# Nanobody design review: a bacterial four-helix bundle protein

The starting design is a 125-residue nanobody (VHH) that lays its CDR3 loop across the helices and C-terminal tail of its target, a bacterial four-helix bundle protein. All structures and binding outcomes described here are computed, and none is measured.

Target sequence: MCTLAEPSTLQKKAEIFLEKDVYPLLKNFPQSEKFSLSQEIKQSCFKLIRASVMANNLKVVKKRVEWLEEADAEKTLLLVLFGVARTQKYITQKKLL

Starting design: QVQLQESGGGLVQAGGSLRLSCAASGRTFSTYTMGWFRQAPGKEREFVAAISASDGSTKYVDSVKGRFTISRDNSKNTVYLEMNSLKPEDTAVYYCGALRAGLFFISLEFFIDYWGQGTQVTVSS

Predicted structure:
């Protein structure tokens, strides 16, 4: 694995993902989800960024690994939440893989 | 756990062709969407192509459309990238990746679960 797994790289990628992918995606979500699905997706992105910051700032390898595992858990949750958004048909066909 | 190994890279003259392979070991290869990414010297790794696990649909970055073809053979646990009409700007280390994301994101590489080690492609002018 190249440098893409480093905490500083992970933090930068998570920020770009929130800005360039998530916010534009959420614009298509109905207002009824503002305090539910849309909020949960944003919260998970915020927690992912926080976990990346923690992993980047800590010196002890064990602690850094624990925060990277938290970041991975948030990525997994995001995939579940996007699955829900897909089921509710909030996502255009062009975005489907 | 999936392990990925690329092969088929090399030196080729502009206008030439190469076929990259990515052999997977481990369980259920057929359930992963597979993608090819590349990283040129001094640049960020970028998406090249993906092929869906569910229906075999494909997506490509605009700069390779019509020149590159991604395919998969689930019986051999292998994904391929056929590269034609190669240009010097295609010079990069090519990586295959396995991902679970059912959505195409600008940040698609963010959701790659497993990466190969890469194979060098060099296109001389």
């Amino acid at each position: 694995m190249c440098t893409l797994a480093e905490p500083s790289t992970l933090q930068k990628k998570a920020e770009i993902f929130l800005e360039k992918d998530v916010y534009p995606l959420l614009k298509n979500f109905p207002q009824s989800e503002k305090f539910s699905l849309s909020q949960e997706i944003k919260q998970s992105c915020f927690k992912l960024i926080r976990a990346s910051v923690m992993a980047n700032n800590l010196k002890v390898v064990k602690k850094r690994v624990e925060w990277l595992e938290e970041a991975d858990a948030e990525k997994t949750l995001l995939l579940v939440l996007f699955g829900v958004a897909r089921t509710q048909k909030y996502i255009t066909q062009k975005k489907l893989l | 756990q999936v392990q990925l190994q690329e092969s088929g890279g090399g030196l080729v003259q502009a206008g030439g062709s190469l076929r990259l392979s990515c052999a997977a070991s481990g369980r259920t290869f057929s359930t992963y969407t597979m993608g090819w990414f590349r990283q040129a010297p001094g640049k960020e790794r970028e998406f090249v192509a993906a092929i869906s696990a569910s229906d075999g649909s494909t997506k490509y970055v605009d700069s390779v459309k019509g020149r590159f073809t991604i395919s998969r053979d689930n019986s051999k646990n292998t994904v391929y990238l056929e590269m034609n009409s190669l240009k010097p700007e295609d010079t990069a280390v090519y990586y295959c990746g396995a991902l679970r994301a059912g959505l195409f994101f600008i940040s698609l590489e963010f959701f790659i679960d497993y990466w190969g080690q890469g194979t060098q492609v060099t296109v001389s002018s």

Numbering is sequential along each chain and follows no antibody scheme. Residues belong to the binder unless marked as the target's.

Early in CDR3, G102 and F104 form backbone-to-backbone hydrogen bonds with target L97 and K95, respectively, while L103 rests against target F82 and I91. In the middle, F105 lies against target F17, D21 and F82, I106 and S107 hydrogen-bond to target D21, and L108 meets target L97. Further along, F110 and F111 cover a helical surface around target F17 and K75.

Each design is made from the best one so far, called the reference, and compared with it.

## 1. F104V

With F104V in CDR3, the design ranks worse than the start. The phenylalanine packs against target L97 and hydrogen-bonds through its backbone to target K95, whereas valine only grazes target L96 and L97. The binder shifts, and despite some new packing, G102 loses its backbone bond to target L97. The large ring may help hold the target's tail in position for backbone pairing.

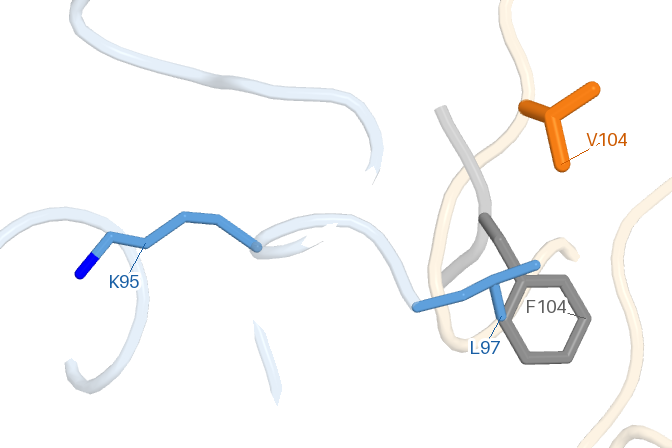
F104V beside target K95 and L97, with the old side chain in gray, the new one in orange and target residues in blue. The close-ups each come from a single predicted structure, whose polar contacts are dashed; a bond that most other predictions lack is treated as absent in the text.

## 2. I112V

I112V, late in CDR3, is predicted to strengthen binding. Neither isoleucine nor valine has a steady contact with the target, so the contacts do not explain the gain. A branched side chain shorter by one carbon may suit the loop's own packing. The change is carried forward, and this design becomes the reference.

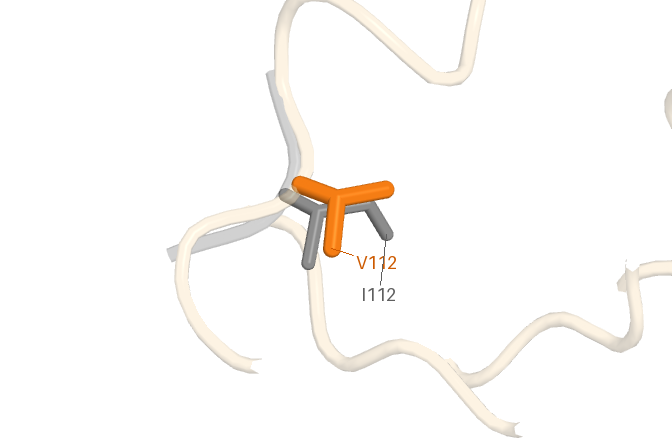
The I112V change, with no target residue near enough to be drawn.

## 3. F105A

The modelled interaction gets weaker with F105A, in the middle of CDR3. The ring lies against target F17, D21 and F82, and alanine keeps none of these contacts. G102 also loses a backbone hydrogen bond to target R86, and L103 leaves target I91. The fit of the phenyl ring against the target's aromatic residues probably steadies the neighboring loop.

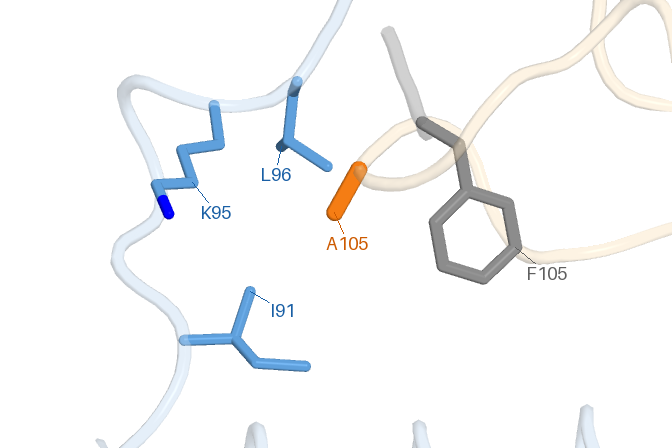
F105A with target I91, K95 and L96, the old binder laid onto the new pose.

## 4. K59S

K59S, in CDR2, is computed to be unfavorable. Lysine hydrogen-bonds to the backbone of target K94 and L96 and packs against target L97, while serine makes no lasting contact. The pose moves, and both T33 and G102 lose their hold on target L97. Serine can donate a hydrogen bond too, but it appears too short to reach the tail from here.

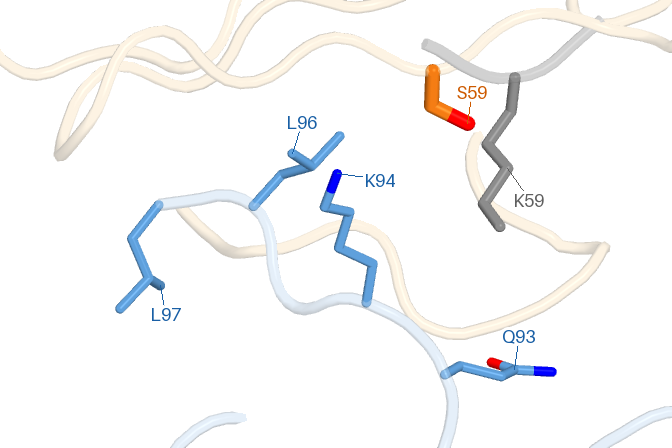
K59S alongside target Q93, K94, L96 and L97.

## 5. E109R

The design carrying E109R in CDR3 is expected to be a weaker binder. Glutamate forms a salt bridge with target K13, and arginine finds no steady partner. The binder repositions, bringing R100 near the like charge of target K75 and breaking the bonds from G102 to target R86 and L97. Reversing the charge opposite a lysine is the likely cause.

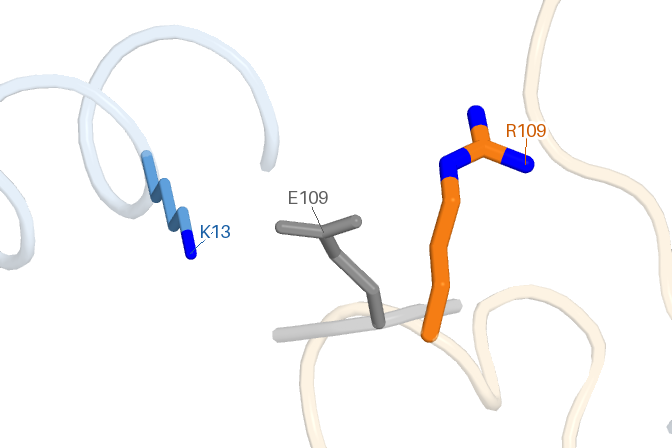
E109R shown with target K13.

## 6. L108F

L108F, in CDR3, ranks worse than the reference. Both side chains pack against target L97, and S52 and L103 gain contacts with the tail. However, G102 loses its hydrogen bond to target R86, and I106 comes away from target K20. The bulkier ring may disturb the loop by more than the added packing repays.

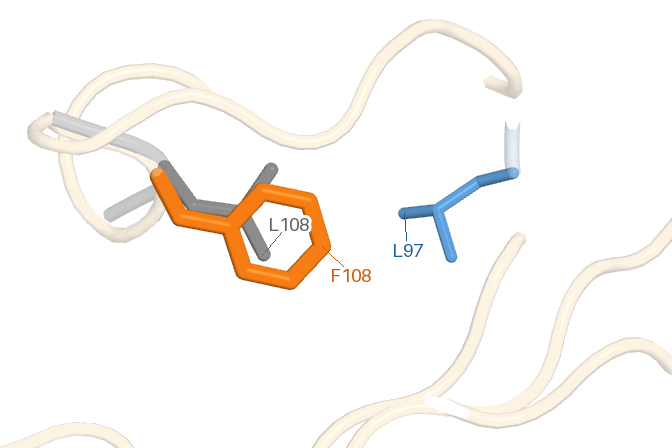
L108F next to target L97.

## 7. S52W

S52W, in CDR2, is predicted to weaken binding. Serine only brushes target L97, and tryptophan, for all its size, only brushes target Q93. The pose changes, and although F47 and L103 find new contacts, the backbone bonds from G102 and F104 to the target's tail are lost. The large indole seems to displace the binder without finding a useful surface of its own.

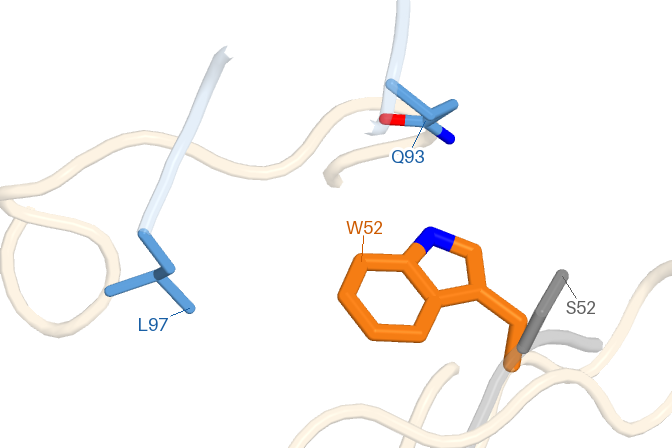
S52W with target Q93 and L97.

## 8. F105Y

Adding a hydroxyl to the CDR3 ring through F105Y makes the modelled interaction weaker. Tyrosine gives up target F17, D21 and F82 and lies against target I91 instead. The binder shifts, with I106 moving onto target F82 and L103 trading target I91 for target L79. Aromatic character alone is apparently not enough, perhaps because the original site lacks room or a partner for the hydroxyl.

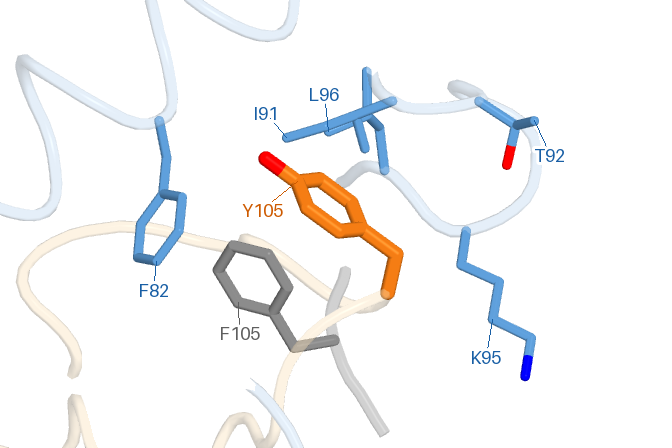
F105Y with target F82, I91, T92, K95 and L96, the old binder overlaid on the new pose.

## 9. S107N

S107N, in CDR3, is computed to be unfavorable. Serine hydrogen-bonds to target D21 through both its backbone and its side chain. Asparagine keeps a side-chain bond and the packing against target F17, but loses the backbone bond. The pose also moves, detaching G102 from target R86 and L97. Serine's short reach probably lets backbone and hydroxyl engage the same carboxylate together.

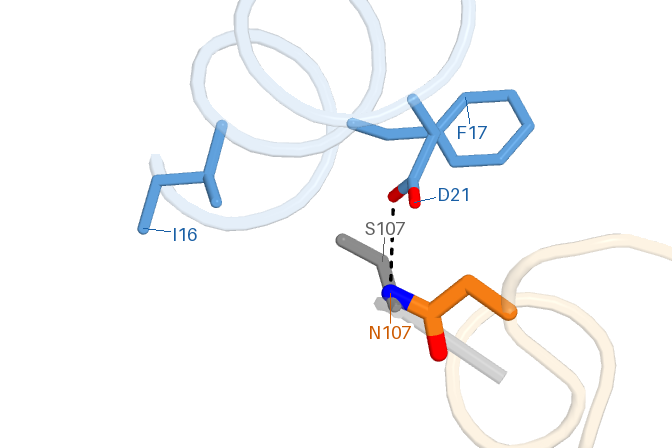
S107N near target I16, F17 and D21.

## 10. F110G

F110G, in CDR3, yields a design expected to be a weaker binder. The ring nestles among target L10, K13, A14, F17, L48 and K75, a pocket of nonpolar residues and lysines, whose long carbon chains can also pack. Glycine retains only the backbone hydrogen bond to target K75. With no contacts changing elsewhere, the emptied pocket is the likeliest explanation, though glycine's flexibility may add to the cost.

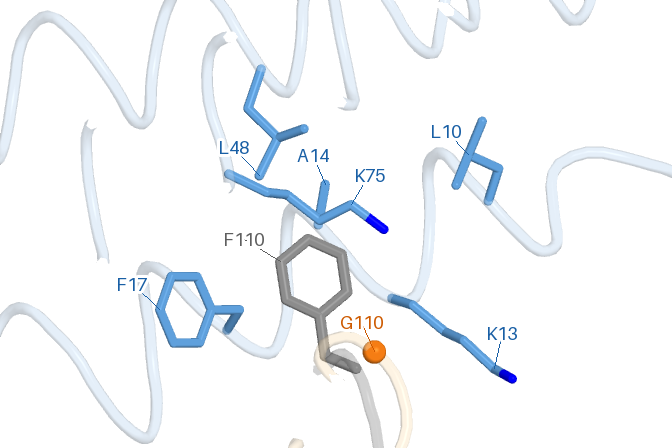
F110G among target L10, K13, A14, F17, L48 and K75.

## 11. A101Y

The design with A101Y, early in CDR3, ranks worse. Alanine scarcely reaches target L79 and L97, while tyrosine packs against target L79 and F82. In exchange, R100 comes off target L79 and G102 loses its bond to target R86. The new ring may gain its contacts at its neighbors' expense.

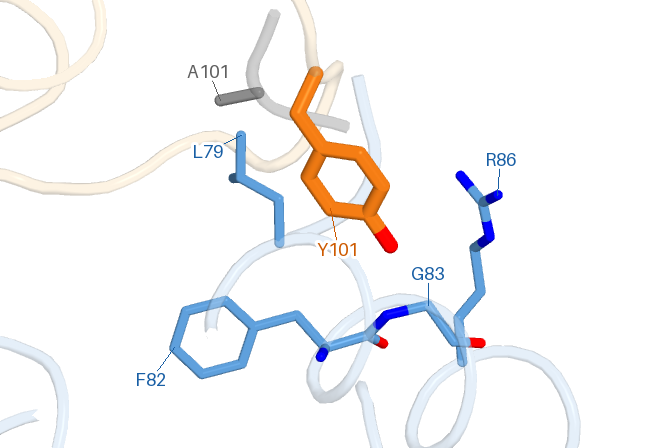
A101Y beside target L79, F82, G83 and R86.

## 12. D113W

D113W, near the end of CDR3, leaves predicted binding about the same. Aspartate has no steady target contact, and tryptophan packs against target K75, but R100 loses its packing against target L79. Gain and loss may cancel, and the negative charge seems dispensable here. The reference keeps D113.

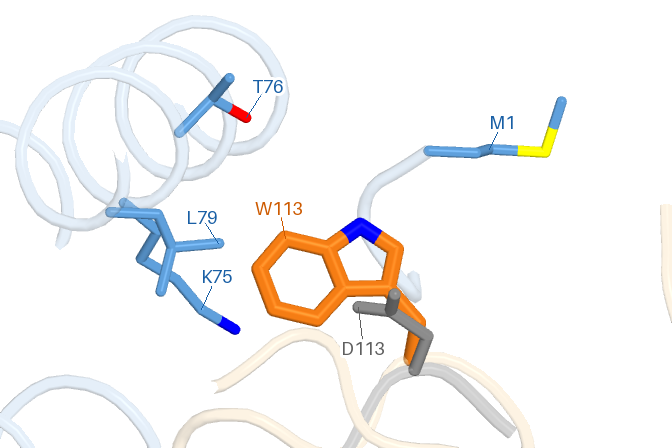
D113W with target M1, K75, T76 and L79.

## 13. F105T

F105T, in CDR3, is predicted to weaken binding. Threonine still touches target D21 but no longer reaches target F17 or F82. The backbone bonds from I106 to target D21 and from G102 to target R86 disappear as well. A small, branched, polar side chain seems unable to span the surface that the phenyl ring covers.

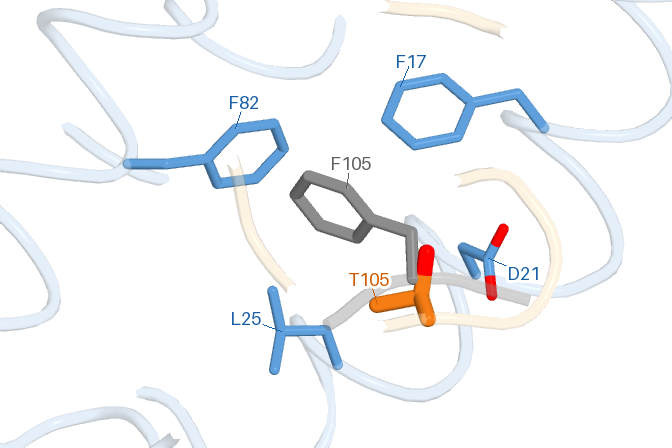
F105T amid target F17, D21, L25 and F82.

## 14. D113P

With D113P in CDR3, the design ranks far worse. Neither residue has a steady target contact, and the packing lost elsewhere, T33 with target L97 and R100 with target L79, hardly explains so large a drop. Since tryptophan is tolerated here, loss of charge is an unlikely cause. Proline restricts the backbone and removes its amide hydrogen, which may distort the base of the loop.

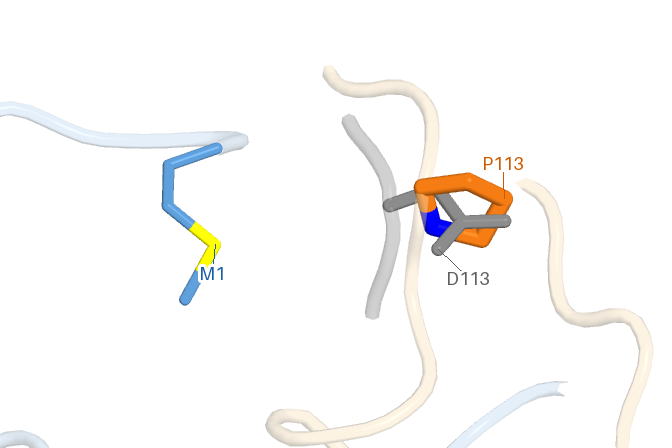
D113P shown with target M1.

## 15. F105S

The modelled interaction gets weaker with the CDR3 change F105S. Serine hydrogen-bonds to target D21 in place of the ring's packing against target F17, D21 and F82. The binder settles differently, with L103 leaving target I91 and meeting target F17. The new polar bond apparently cannot make up for a well-fitted nonpolar ring.

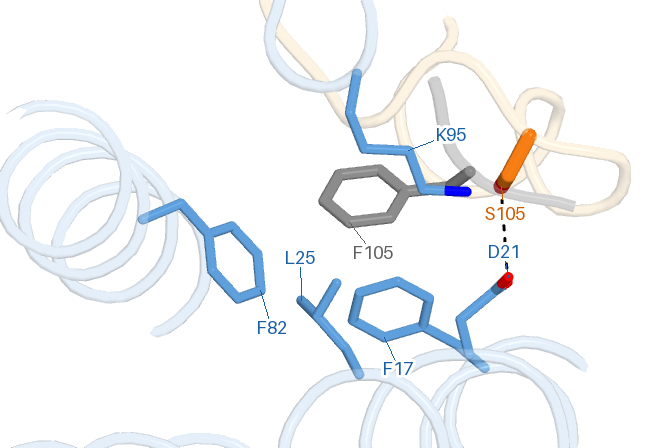
F105S with target F17, D21, L25, F82 and K95.

## 16. L103I

L103I, in CDR3, is computed to be favorable. Leucine and isoleucine both pack against target F82 and I91, so the contacts alone do not account for the gain. Isoleucine has the same size but branches nearer the backbone, which may improve the fit or steady the loop. This design, carrying L103I and I112V, becomes the reference.

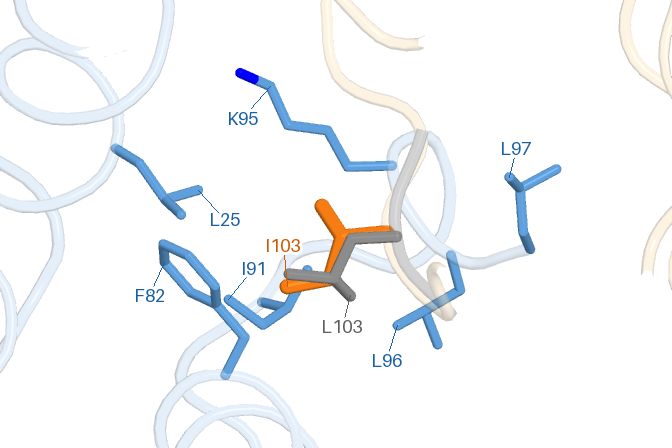
L103I among target L25, F82, I91, K95, L96 and L97.

## 17. S54T

S54T, in CDR2, ranks about level with the reference. Serine just skims target L97, and threonine has no steady contact. Framework residue R45 is no longer close to the like charge of target K13, but this brings no clear benefit. Position 54 appears peripheral, and the change is not carried forward.

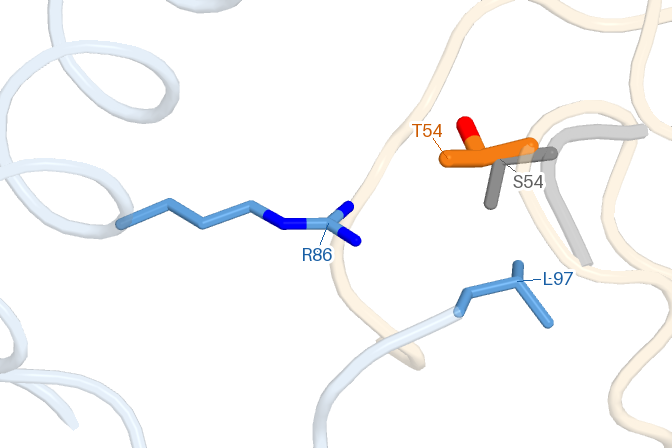
S54T with target R86 and L97.

## The resulting design

The best design overall is design 16: QVQLQESGGGLVQAGGSLRLSCAASGRTFSTYTMGWFRQAPGKEREFVAAISASDGSTKYVDSVKGRFTISRDNSKNTVYLEMNSLKPEDTAVYYCGALRAGIFFISLEFFVDYWGQGTQVTVSS

It differs from the start by I112V and L103I, each of which ranks better when introduced as a single change. It ranks far better than the starting design, and its interface is predicted with moderate confidence.

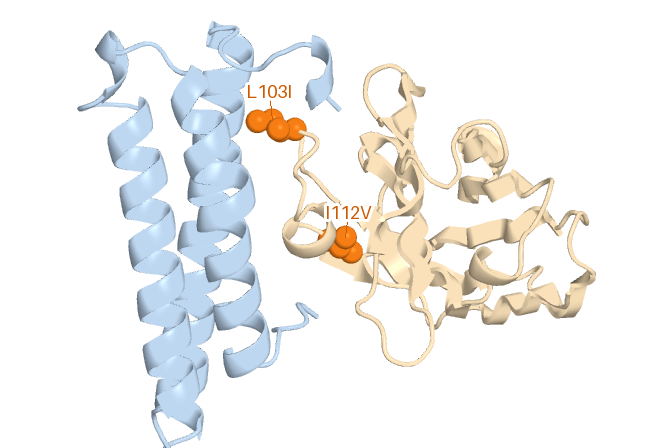
The whole final complex, with the target in pale blue, the binder in pale orange and the side chains from L103I and I112V as orange spheres.

## What this target wants from a binder

The predictions favor a CDR3 that lays closely fitted nonpolar side chains across the helices. Phenylalanine at 105 spans target F17 and F82, and alanine, threonine, serine and even tyrosine all rank worse there. F110 fills the pocket around target A14, F17 and L48, with F111 packing alongside, though that position is untested. Against target L97, phenylalanine is preferred to valine at 104, and leucine to phenylalanine at 108. Isoleucine is favored over leucine at 103, against target F82 and I91, and valine over isoleucine at 112, which has no steady target contact.

The favored polar contacts appear to depend on reach and charge: a short serine at 107 for target D21, a glutamate at 109 for target K13, and a long lysine at 59 for the backbone of target K94 and L96. The backbone bonds from G102 to target R86 and L97, and from F104 to target K95, look worth preserving, since most designs that rank worse lose some of this network.

The predictions argue against shrinking the aromatic anchors, reversing the charge at 109, placing large rings at 52, 101 or 108, and above all putting proline at 113. They favor small adjustments of aliphatic shape that leave the existing contacts in place.